Nanobody design against ArsD

The target is the arsenite efflux transporter metallochaperone ArsD, from Bacilli.

Target sequence: MKKIELFEPAMCCSTGVCGPSVDKELIQTTAIQRYVSVNAQGQAMFIRRNLAQNPDAFVRNPIVAQELKRQGINALPITLVNGQLVKTGEYPTINEFSSYLDMDLVAALVH

Starting nanobody, numbered sequentially along the chain: EVQLVESGGGLVQPGGSLTLSCAASGFTFSAILNAWYRQAPGKKRELVAGISNTGSTSYMDSVKGRFTISRDNAKNSVYLQMNSLRAEDTAVYYCATLTVLGDPLRLVWGQGTLVTVSS

Backbone model:
Amino acid sequence: MKKIELFEPAMCCSTGVCGPSVDKELIQTTAIQRYVSVNAQGQAMFIRRNLAQNPDAFVRNPIVAQELKRQGINALPITLVNGQLVKTGEYPTINEFSSYLDMDLVAALVH
Amino acid sequence: EVQLVESGGGLVQPGGSLTLSCAASGFTFSAILNAWYRQAPGKKRELVAGISNTGSTSYMDSVKGRFTISRDNAKNSVYLQMNSLRAEDTAVYYCATLTVLGDPLRLVWGQGTLVTVSS
């Protein structure tokens, strides 16, 4: 089973559309999360944690806390796969998410 | 050593206004989150408003348009302007800060200030 945890700096709702502008990375990430929730059949989970809504989660995760101490706000977003750090400072690309999840997200979401 | 002190709570009539203040001391900081939470008797603590170190803000749906969070870095303070107050806004209000500089990563809470909205 693959578990993605994405720790985000944004104070947006889970739809990925917040504030006065639309962020294409947030829209893509939300689409990936939705696809996983429908199609993974219990083989993957995609969890997103928002800094304002879930501040305790950032403190309680020792890997996330360490990266925030080391890099400050520039550490976010932080991506963990099965509890292991795979990316900081940027949202993963669709190819990276495909690799993390062992799913062909390009075929699924480009069509 | 790091302290948050809330003030500005009190009794107010429905439709009235209050300004809550939260003063931070004991650190020279770049807090990544400053936020106001509230807890009514018998209910879970809930996020009311948050402001990041970049100035991005977030509000719970029931307070949007009525409450405004702001930060004054020169005074090391965070504020919550509460307008058009309703009885359901009655709660103990807590400020919280997530700080990364000069200390271990910490989520620090104030002691709370009571806001009562009643006739």
């Amino acid at each position: 089973m693959k578990k993605i945890e994405l720790f985000e700096p944004a104070m947006c709702c889970s739809t990925g559309v917040c504030g006065p502008s639309v962020d294409k990375e947030l829209i893509q990430t939300t689409a990936i999360q939705r696809y996983v929730s429908v199609n993974a059949q219990g083989q993957a989970m995609f969890i997103r944690r928002n800094l304002a809504q879930n501040p305790d989660a950032f403190v309680r995760n020792p890997i996330v806390a360490q990266e925030l101490k080391r890099q400050g706000i520039n550490a976010l977003p932080i991506t963990l796969v099965n509890g292991q750090l795979v990316k900081t400072g940027e949202y993963p690309t669709i190819n990276e998410f495909s690799s993390y999840l062992d799913m062909d997200l390009v075929a699924a979401l480009v069509h | 050593e790091v302290q948050l002190v809330e003030s500005g709570g009190g009794l107010v009539q429905p439709g009235g206004s209050l300004t809550l203040s939260c003063a931070a001391s004991g650190f020279t900081f770049s807090a990544i989150l400053n936020a106001w939470y509230r807890q009514a008797p018998g209910k879970k603590r809930e996020l009311v408003a948050g402001i990041s170190n970049t100035g991005s803000t977030s509000y719970m749906d029931s307070v949007k348009g009525r409450f405004t969070i702001s930060r004054d870095n020169a005074k090391n303070s965070v504020y919550l302007q509460m307008n058009s107050l309703r009885a359901e806004d009655t709660a103990v209000y807590y400020c919280a800060t997530l700080t990364v500089l000069g200390d271990p990563l910490r989520l620090v809470w104030g002691q709370g200030t009571l806001v009562t909205v009643s006739s």

All structures and binding outcomes here are computed predictions, with no affinity measurements behind them.

1. Q: In the binder's CDR3, Leu98 grazes target Leu51 and Val59, while Leu107 rests on target Pro55 and Asp56. What does L98K/L107A do? A: The pair is expected to reduce affinity, so the starting design remains the current lead. The variant cannot be placed reliably on the target. A charge near nonpolar residues, the loss of leucine's bulk at 107, or both may be responsible.

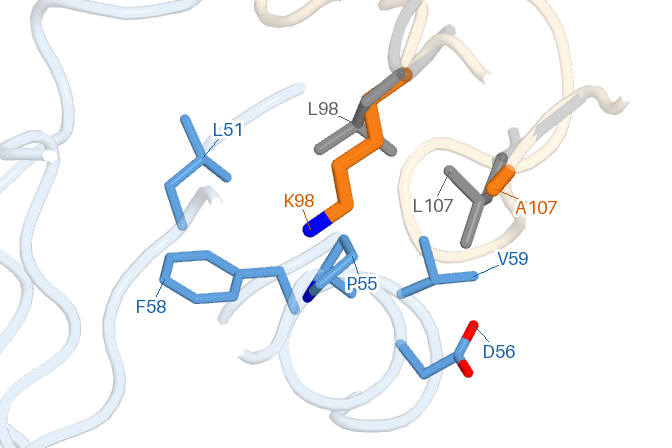
L98K/L107A overlaid on the earlier pose near target Leu51, Pro55, Asp56 and Val59, with old side chains gray, new ones orange and target residues blue. Throughout, dashed lines are the polar contacts of just the one model drawn; the text goes by what most predictions agree on, which may be fewer bonds.

2. Q: Binder Ile51 in CDR2 has no stable target contact, and Leu98 lightly meets target Leu51 and Val59. How does I51F/L98P fare? A: It is inferior by the score and is dropped. No dependable binding arrangement emerges. Proline may distort the base of CDR3, or phenylalanine may crowd the nanobody's own fold.

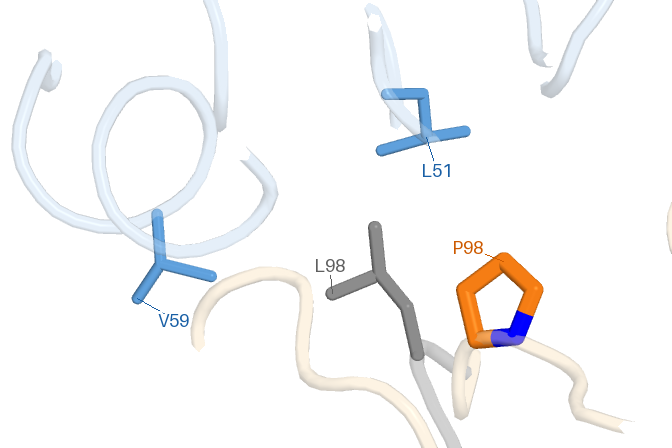
L98P beside target Leu51 and Val59.

3. Q: In CDR1, Ile32 lies against target Leu68 and Ile73, and Leu33 against target Leu51 and Ala52. What follows from I32W/L33A? A: The variant is less likely to bind, by the model, and is set aside. Its placement is uncertain. Tryptophan may be too large beside the target helices, or alanine too small to cover Leu51.

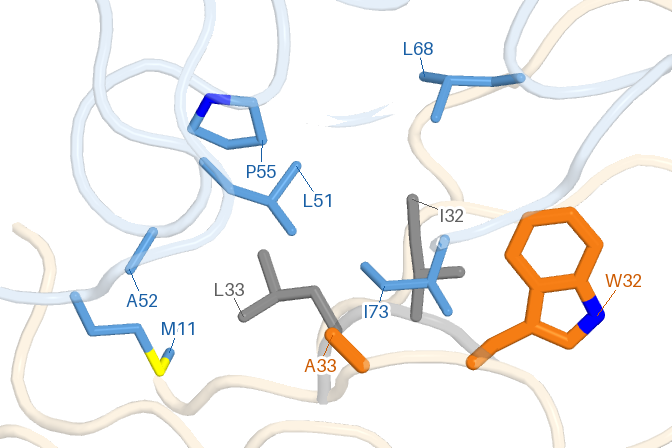
I32W/L33A overlaid on the earlier pose, with target Leu51, Ala52, Leu68 and Ile73.

4. Q: What if the same two binder residues, facing the same nonpolar patches, receive I32L/L33H? A: This is predicted to be harmless, with no gain, so the current lead stays. Leu32 contacts target Leu68 and Gly72, and His33 contacts target Leu51. Leucine preserves size and nonpolar character, and the histidine ring may supply enough surface to replace the old side chain.

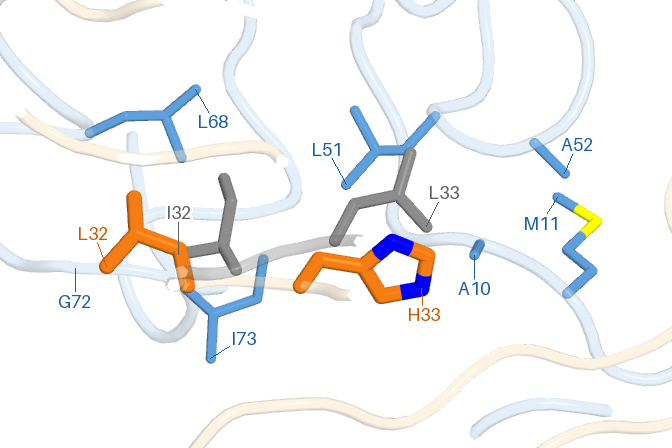
I32L/L33H with target Leu51, Ala52, Leu68, Gly72 and Ile73.

5. Q: Thr57 in CDR2 brushes target Met11, while Leu105 in CDR3 nestles among the target's helical Val59, Ala65, Leu68 and Lys69. What is the effect of T57D/L105K? A: The changes are predicted to be harmful and are discarded. The model settles on no reliable complex. Lysine would bring charge into a largely nonpolar patch beside positive Lys69, though the new aspartate could also contribute.

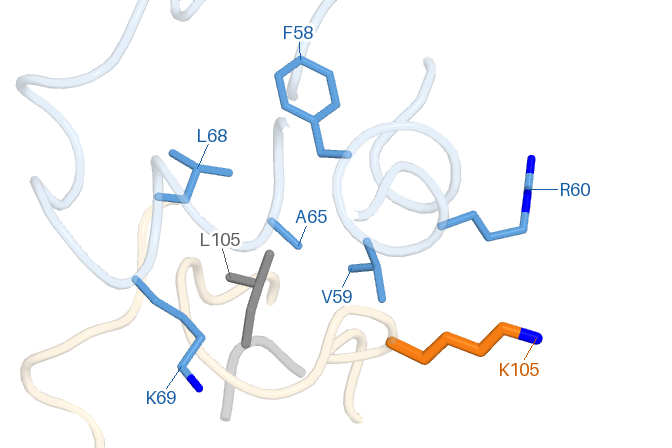
L105K overlaid on the earlier pose, among target Val59, Ala65, Leu68 and Lys69.

6. Q: Ser58 in CDR2 contacts target Met11, and Leu101 in CDR3 has no regular partner. What does S58V/L101I do? A: It is expected to enhance affinity and becomes the current lead. The binder shifts on the target, and Val58 meets both Ala10 and Met11, while Ile101 remains unengaged. Valine plausibly suits this nonpolar target loop better than serine, but neither change is tested alone.

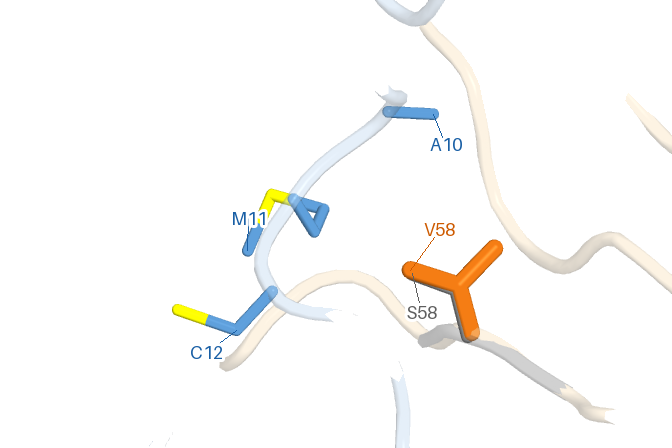
S58V near target Ala10, Met11 and Cys12, with the old binder overlaid on the new pose.

7. Q: In CDR3, Val100 now leans on target Lys69, while Gly102 makes no lasting contact. How does V100I/G102D compare? A: It is about level by the score and is not kept. Neither new residue holds a target contact, which suggests that the one at position 100 contributes little.

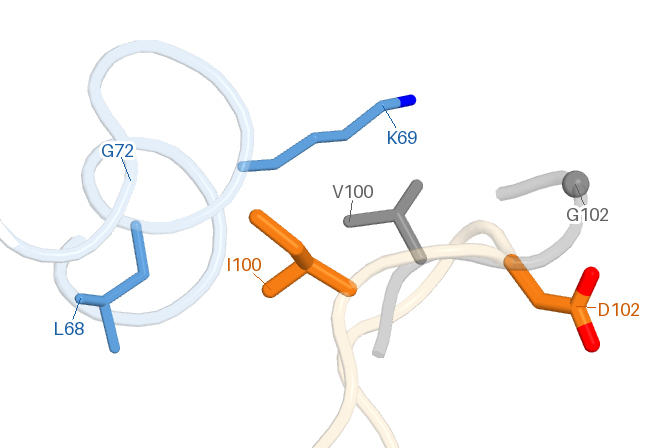
V100I/G102D with target Leu68, Lys69 and Gly72.

8. Q: Binder Leu98 sits at the edge of contact with target Leu51, Val59 and Leu68. What happens with L98N alone? A: By the model, the variant is far less likely to bind, and the current lead stands. No trustworthy pose is found. Asparagine is close to leucine in size but polar, so this site seems to need nonpolar character despite its light contacts.

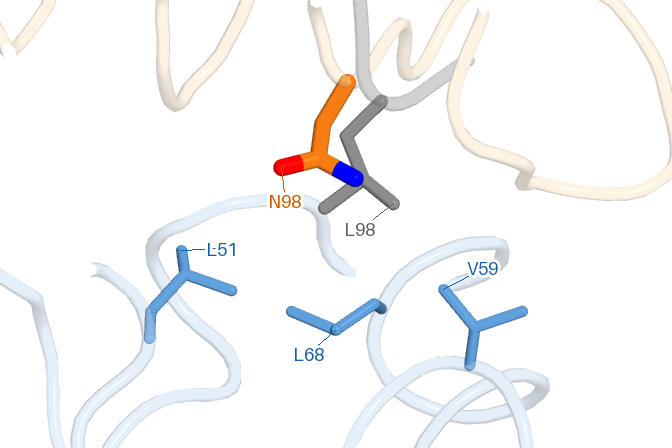
L98N with target Leu51, Val59 and Leu68.

9. Q: Binder Ile32 lies across target Leu68, Gly72 and Ile73. What does I32E do? A: It is expected to reduce affinity sharply and is rejected. The binding geometry becomes uncertain. A carboxylate here would probably give up water without finding a compensating partner among those three residues.

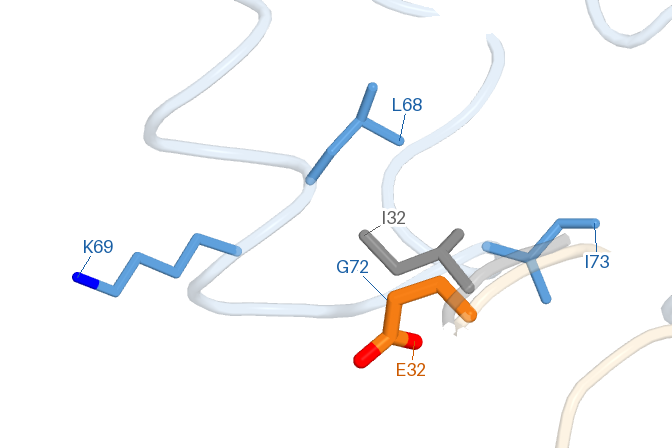
I32E with target Leu68, Lys69, Gly72 and Ile73.

10. Q: Thr28 in CDR1 has no consistent target contact, and binder Val100 meets target Lys69. What comes of T28S/V100I? A: Predicted affinity is about unchanged, and the current lead stays. Ser28 is unengaged, Ile100 keeps the Lys69 contact, and binder Val58 also reaches target Cys12. Both changes are conservative, which may be why they matter so little.

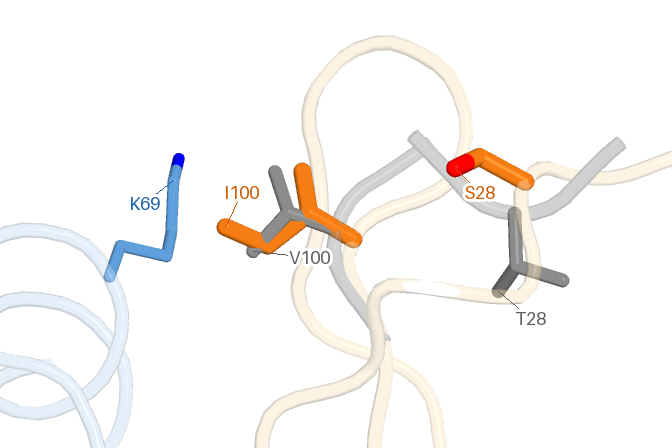
T28S/V100I with target Lys69.

11. Q: Binder Ile32 covers target Leu68, Gly72 and Ile73, and Leu107 covers target Pro55 and Asp56. How does I32S/L107D fare? A: It is far inferior by the score and is dropped. The model cannot position it with confidence. Serine removes nonpolar surface, and aspartate may repel target Asp56; either could account for the loss.

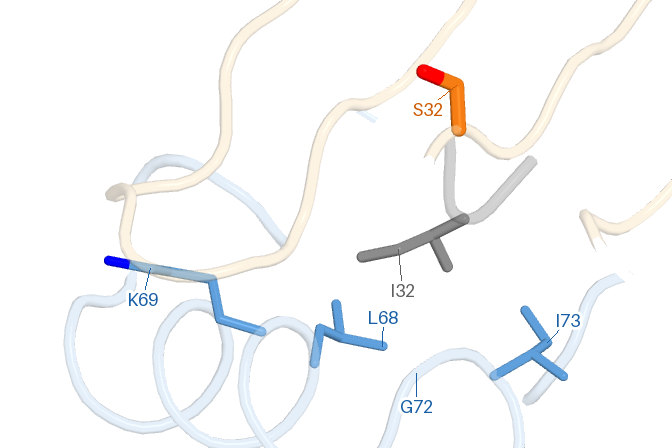
I32S overlaid on the earlier pose, near target Leu68, Gly72 and Ile73.

12. Q: Ser52 in CDR2 touches target Ile73. What is the effect of S52T? A: The change is predicted to be helpful and joins the current lead. Thr52 still meets Ile73. Binder Tyr37 moves its hydrogen bond from the backbone of target Leu51 to that of Ala52, and binder Leu47 and Leu98 gain contacts with target Gln53 and Leu51, respectively. Binder Ile32 loses target Gly72 and Ile73. The added methyl group may therefore act by adjusting how the whole binding face sits.

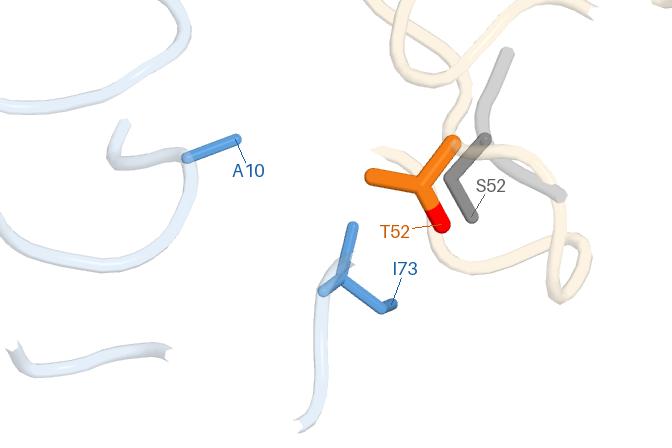
S52T with target Ala10 and Ile73.

13. Q: Binder Leu98 now rests against target Leu51. What does L98K do on its own? A: It is predicted to be very harmful and is not kept. No reliable complex emerges. As with asparagine, the likely problem is a polar group in nonpolar surroundings, and here lysine is damaging without any change at 107.

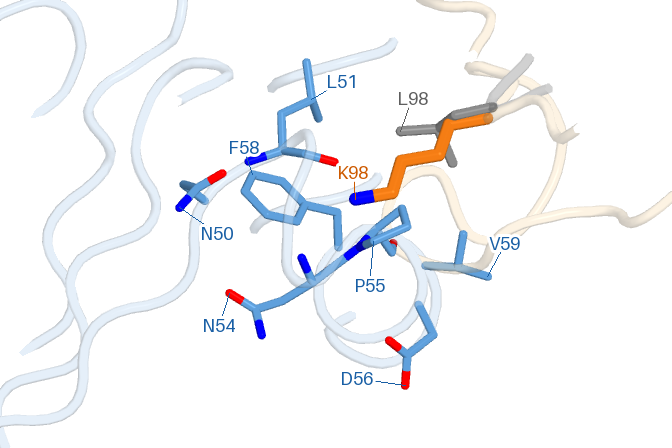
L98K overlaid on the earlier pose, near target Leu51, Pro55, Phe58 and Val59.

14. Q: Neither Ser30 in CDR1 nor Pro104 in CDR3 holds a target contact. What follows from S30N/P104E? A: The variant is superior by the score and becomes the current lead. Asn30 remains unengaged, while Glu104 just reaches target Lys69. Attraction between opposite charges is plausible, but so faint a contact does not settle the cause, and Asn30 may play a part.

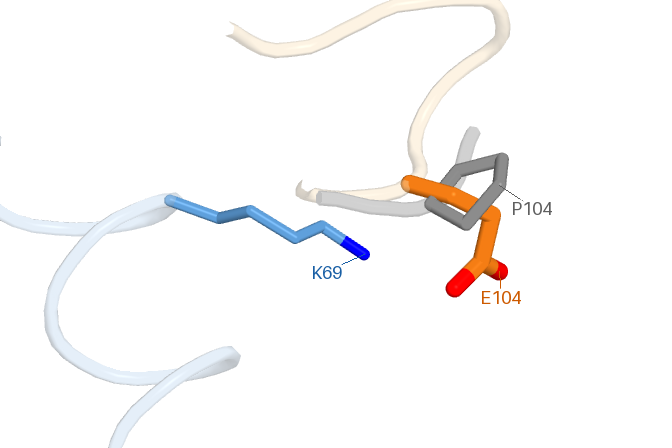
P104E beside target Lys69.

15. Q: Binder Thr28 and Gly102 both lack a steady partner on the target. What does T28S/G102R do? A: The variant is about as likely to bind, by the model, so the current lead stays. Neither replacement engages the target. Position 102 has now accepted either charge, suggesting that it faces solvent.

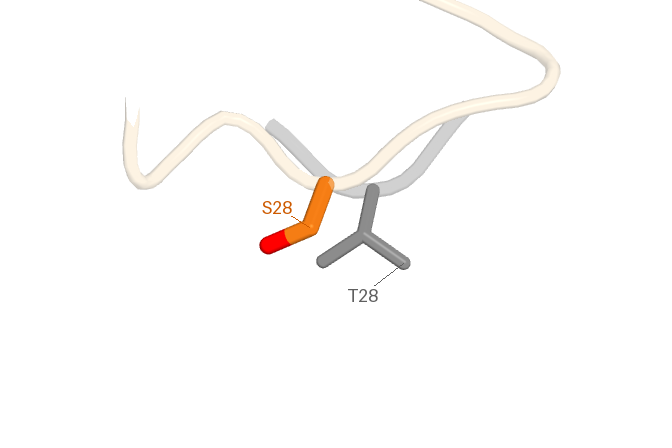
T28S, with no target residue near enough to draw.

16. Q: Binder Leu33 contacts target Leu51, and Asp103 in CDR3 makes a backbone hydrogen bond to target Lys69. How does L33Y/D103E compare? A: It is predicted to be harmless but no advance, and is not carried forward. Tyr33 spans target Ala10 and Leu51, and Glu103 keeps the hydrogen bond. Binder Ile32 gains target Gly72, while binder Leu47 and Val58 lose Gln53 and Ala10, respectively. These gains and losses may cancel.

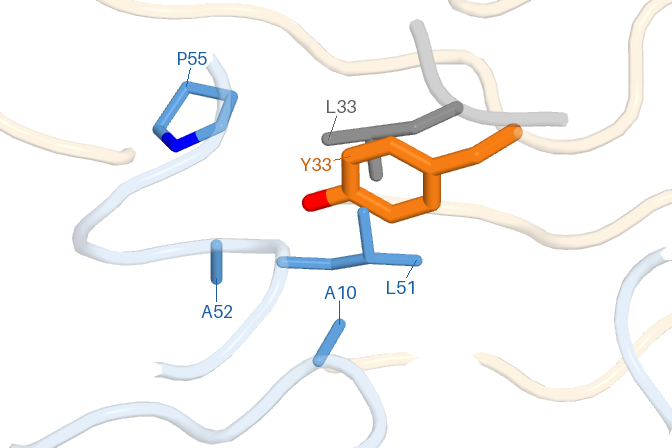
L33Y with target Ala10, Leu51, Ala52 and Pro55.

17. Q: Binder Leu98 still lies against target Leu51. What happens with L98F? A: It is expected to reduce affinity, and leucine is retained. Phe98 reaches target Leu51, Pro55 and Val59, and binder Ile32 gains target Leu68 and Gly72. However, binder Leu33 and Leu47 lose Leu51 and Gln53, respectively, and the hydrogen bond from binder Tyr37 returns from Ala52 to the Leu51 backbone. The larger ring seems to make its contacts at its neighbours' expense.

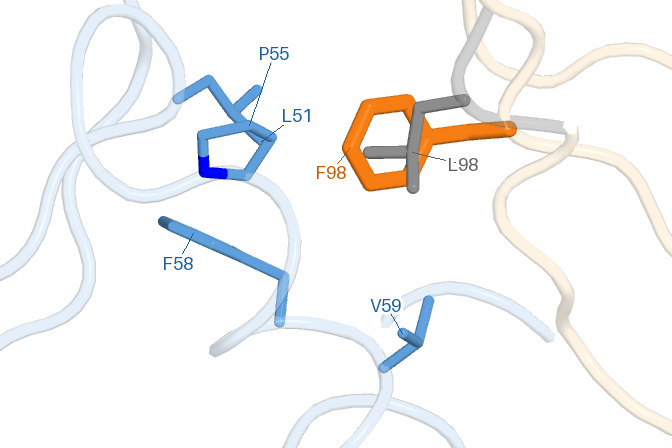
L98F with target Leu51, Pro55, Phe58 and Val59.

18. Q: Binder Leu33 sits on target Leu51, while Thr52 now only skims target Ala10 and Ile73. What does L33D/T52I do? A: The pair is far inferior by the score and is discarded. Asp33 scarcely reaches Leu51, and Ile52 lies against Ile73. Binder Ile32 gains target Gly72, and binder Leu47 loses target Gln53. A charge beside nonpolar Leu51 is a likely cost, although the effect of Ile52 cannot be separated from it.

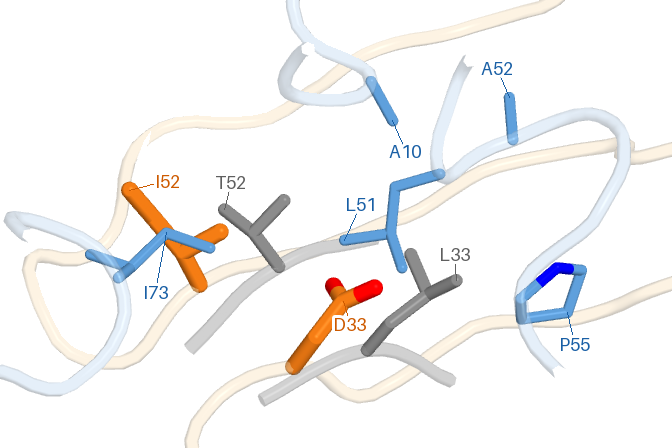
L33D/T52I with target Ala10, Leu51, Ala52 and Ile73.

The best design is the one from trial 14, carrying S30N/S52T/S58V/L101I/P104E. By the model, it is far more likely to bind than the starting nanobody, and its interface is confidently predicted.

Final sequence: EVQLVESGGGLVQPGGSLTLSCAASGFTFNAILNAWYRQAPGKKRELVAGITNTGSTVYMDSVKGRFTISRDNAKNSVYLQMNSLRAEDTAVYYCATLTVIGDELRLVWGQGTLVTVSS

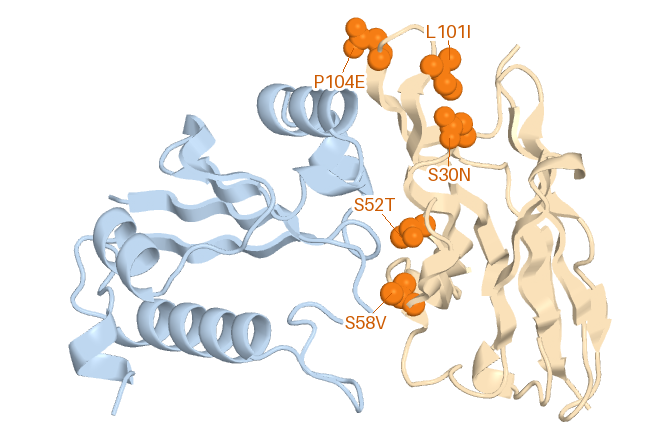
The whole final complex, with the target pale blue, the binder pale orange and side chains that differ from the start as orange spheres.

Against ArsD, the predictions favor a mostly nonpolar binding face built from medium-sized side chains. Binder Leu33 and Leu98 cover target Leu51, Leu105 fits among target Val59, Ala65 and Leu68, and Leu107 lies on target Pro55 and Asp56. In the framework, Tyr37 hydrogen bonds to the backbone of target Ala52, and Leu47 meets Ala52 and Gln53. In CDR2, where Thr54 contacts target Ile73, threonine is favored over serine at 52. Binder Val58 beside target Ala10 and Met11, and Glu104 near target Lys69, also belong to favored designs, though each arrives with a second change. Lys69 further contacts binder Val100 and the backbone of Asp103.

The predictions favor leucine at binder position 98 over polar, charged or aromatic replacements, and disfavor glutamate at 32, where isoleucine or leucine serves. Position 33 tolerates histidine or tyrosine in the pairs tried. Evidence from paired changes also cautions against charge at 33, 105 and 107, while positions 28 and 102 appear free to vary.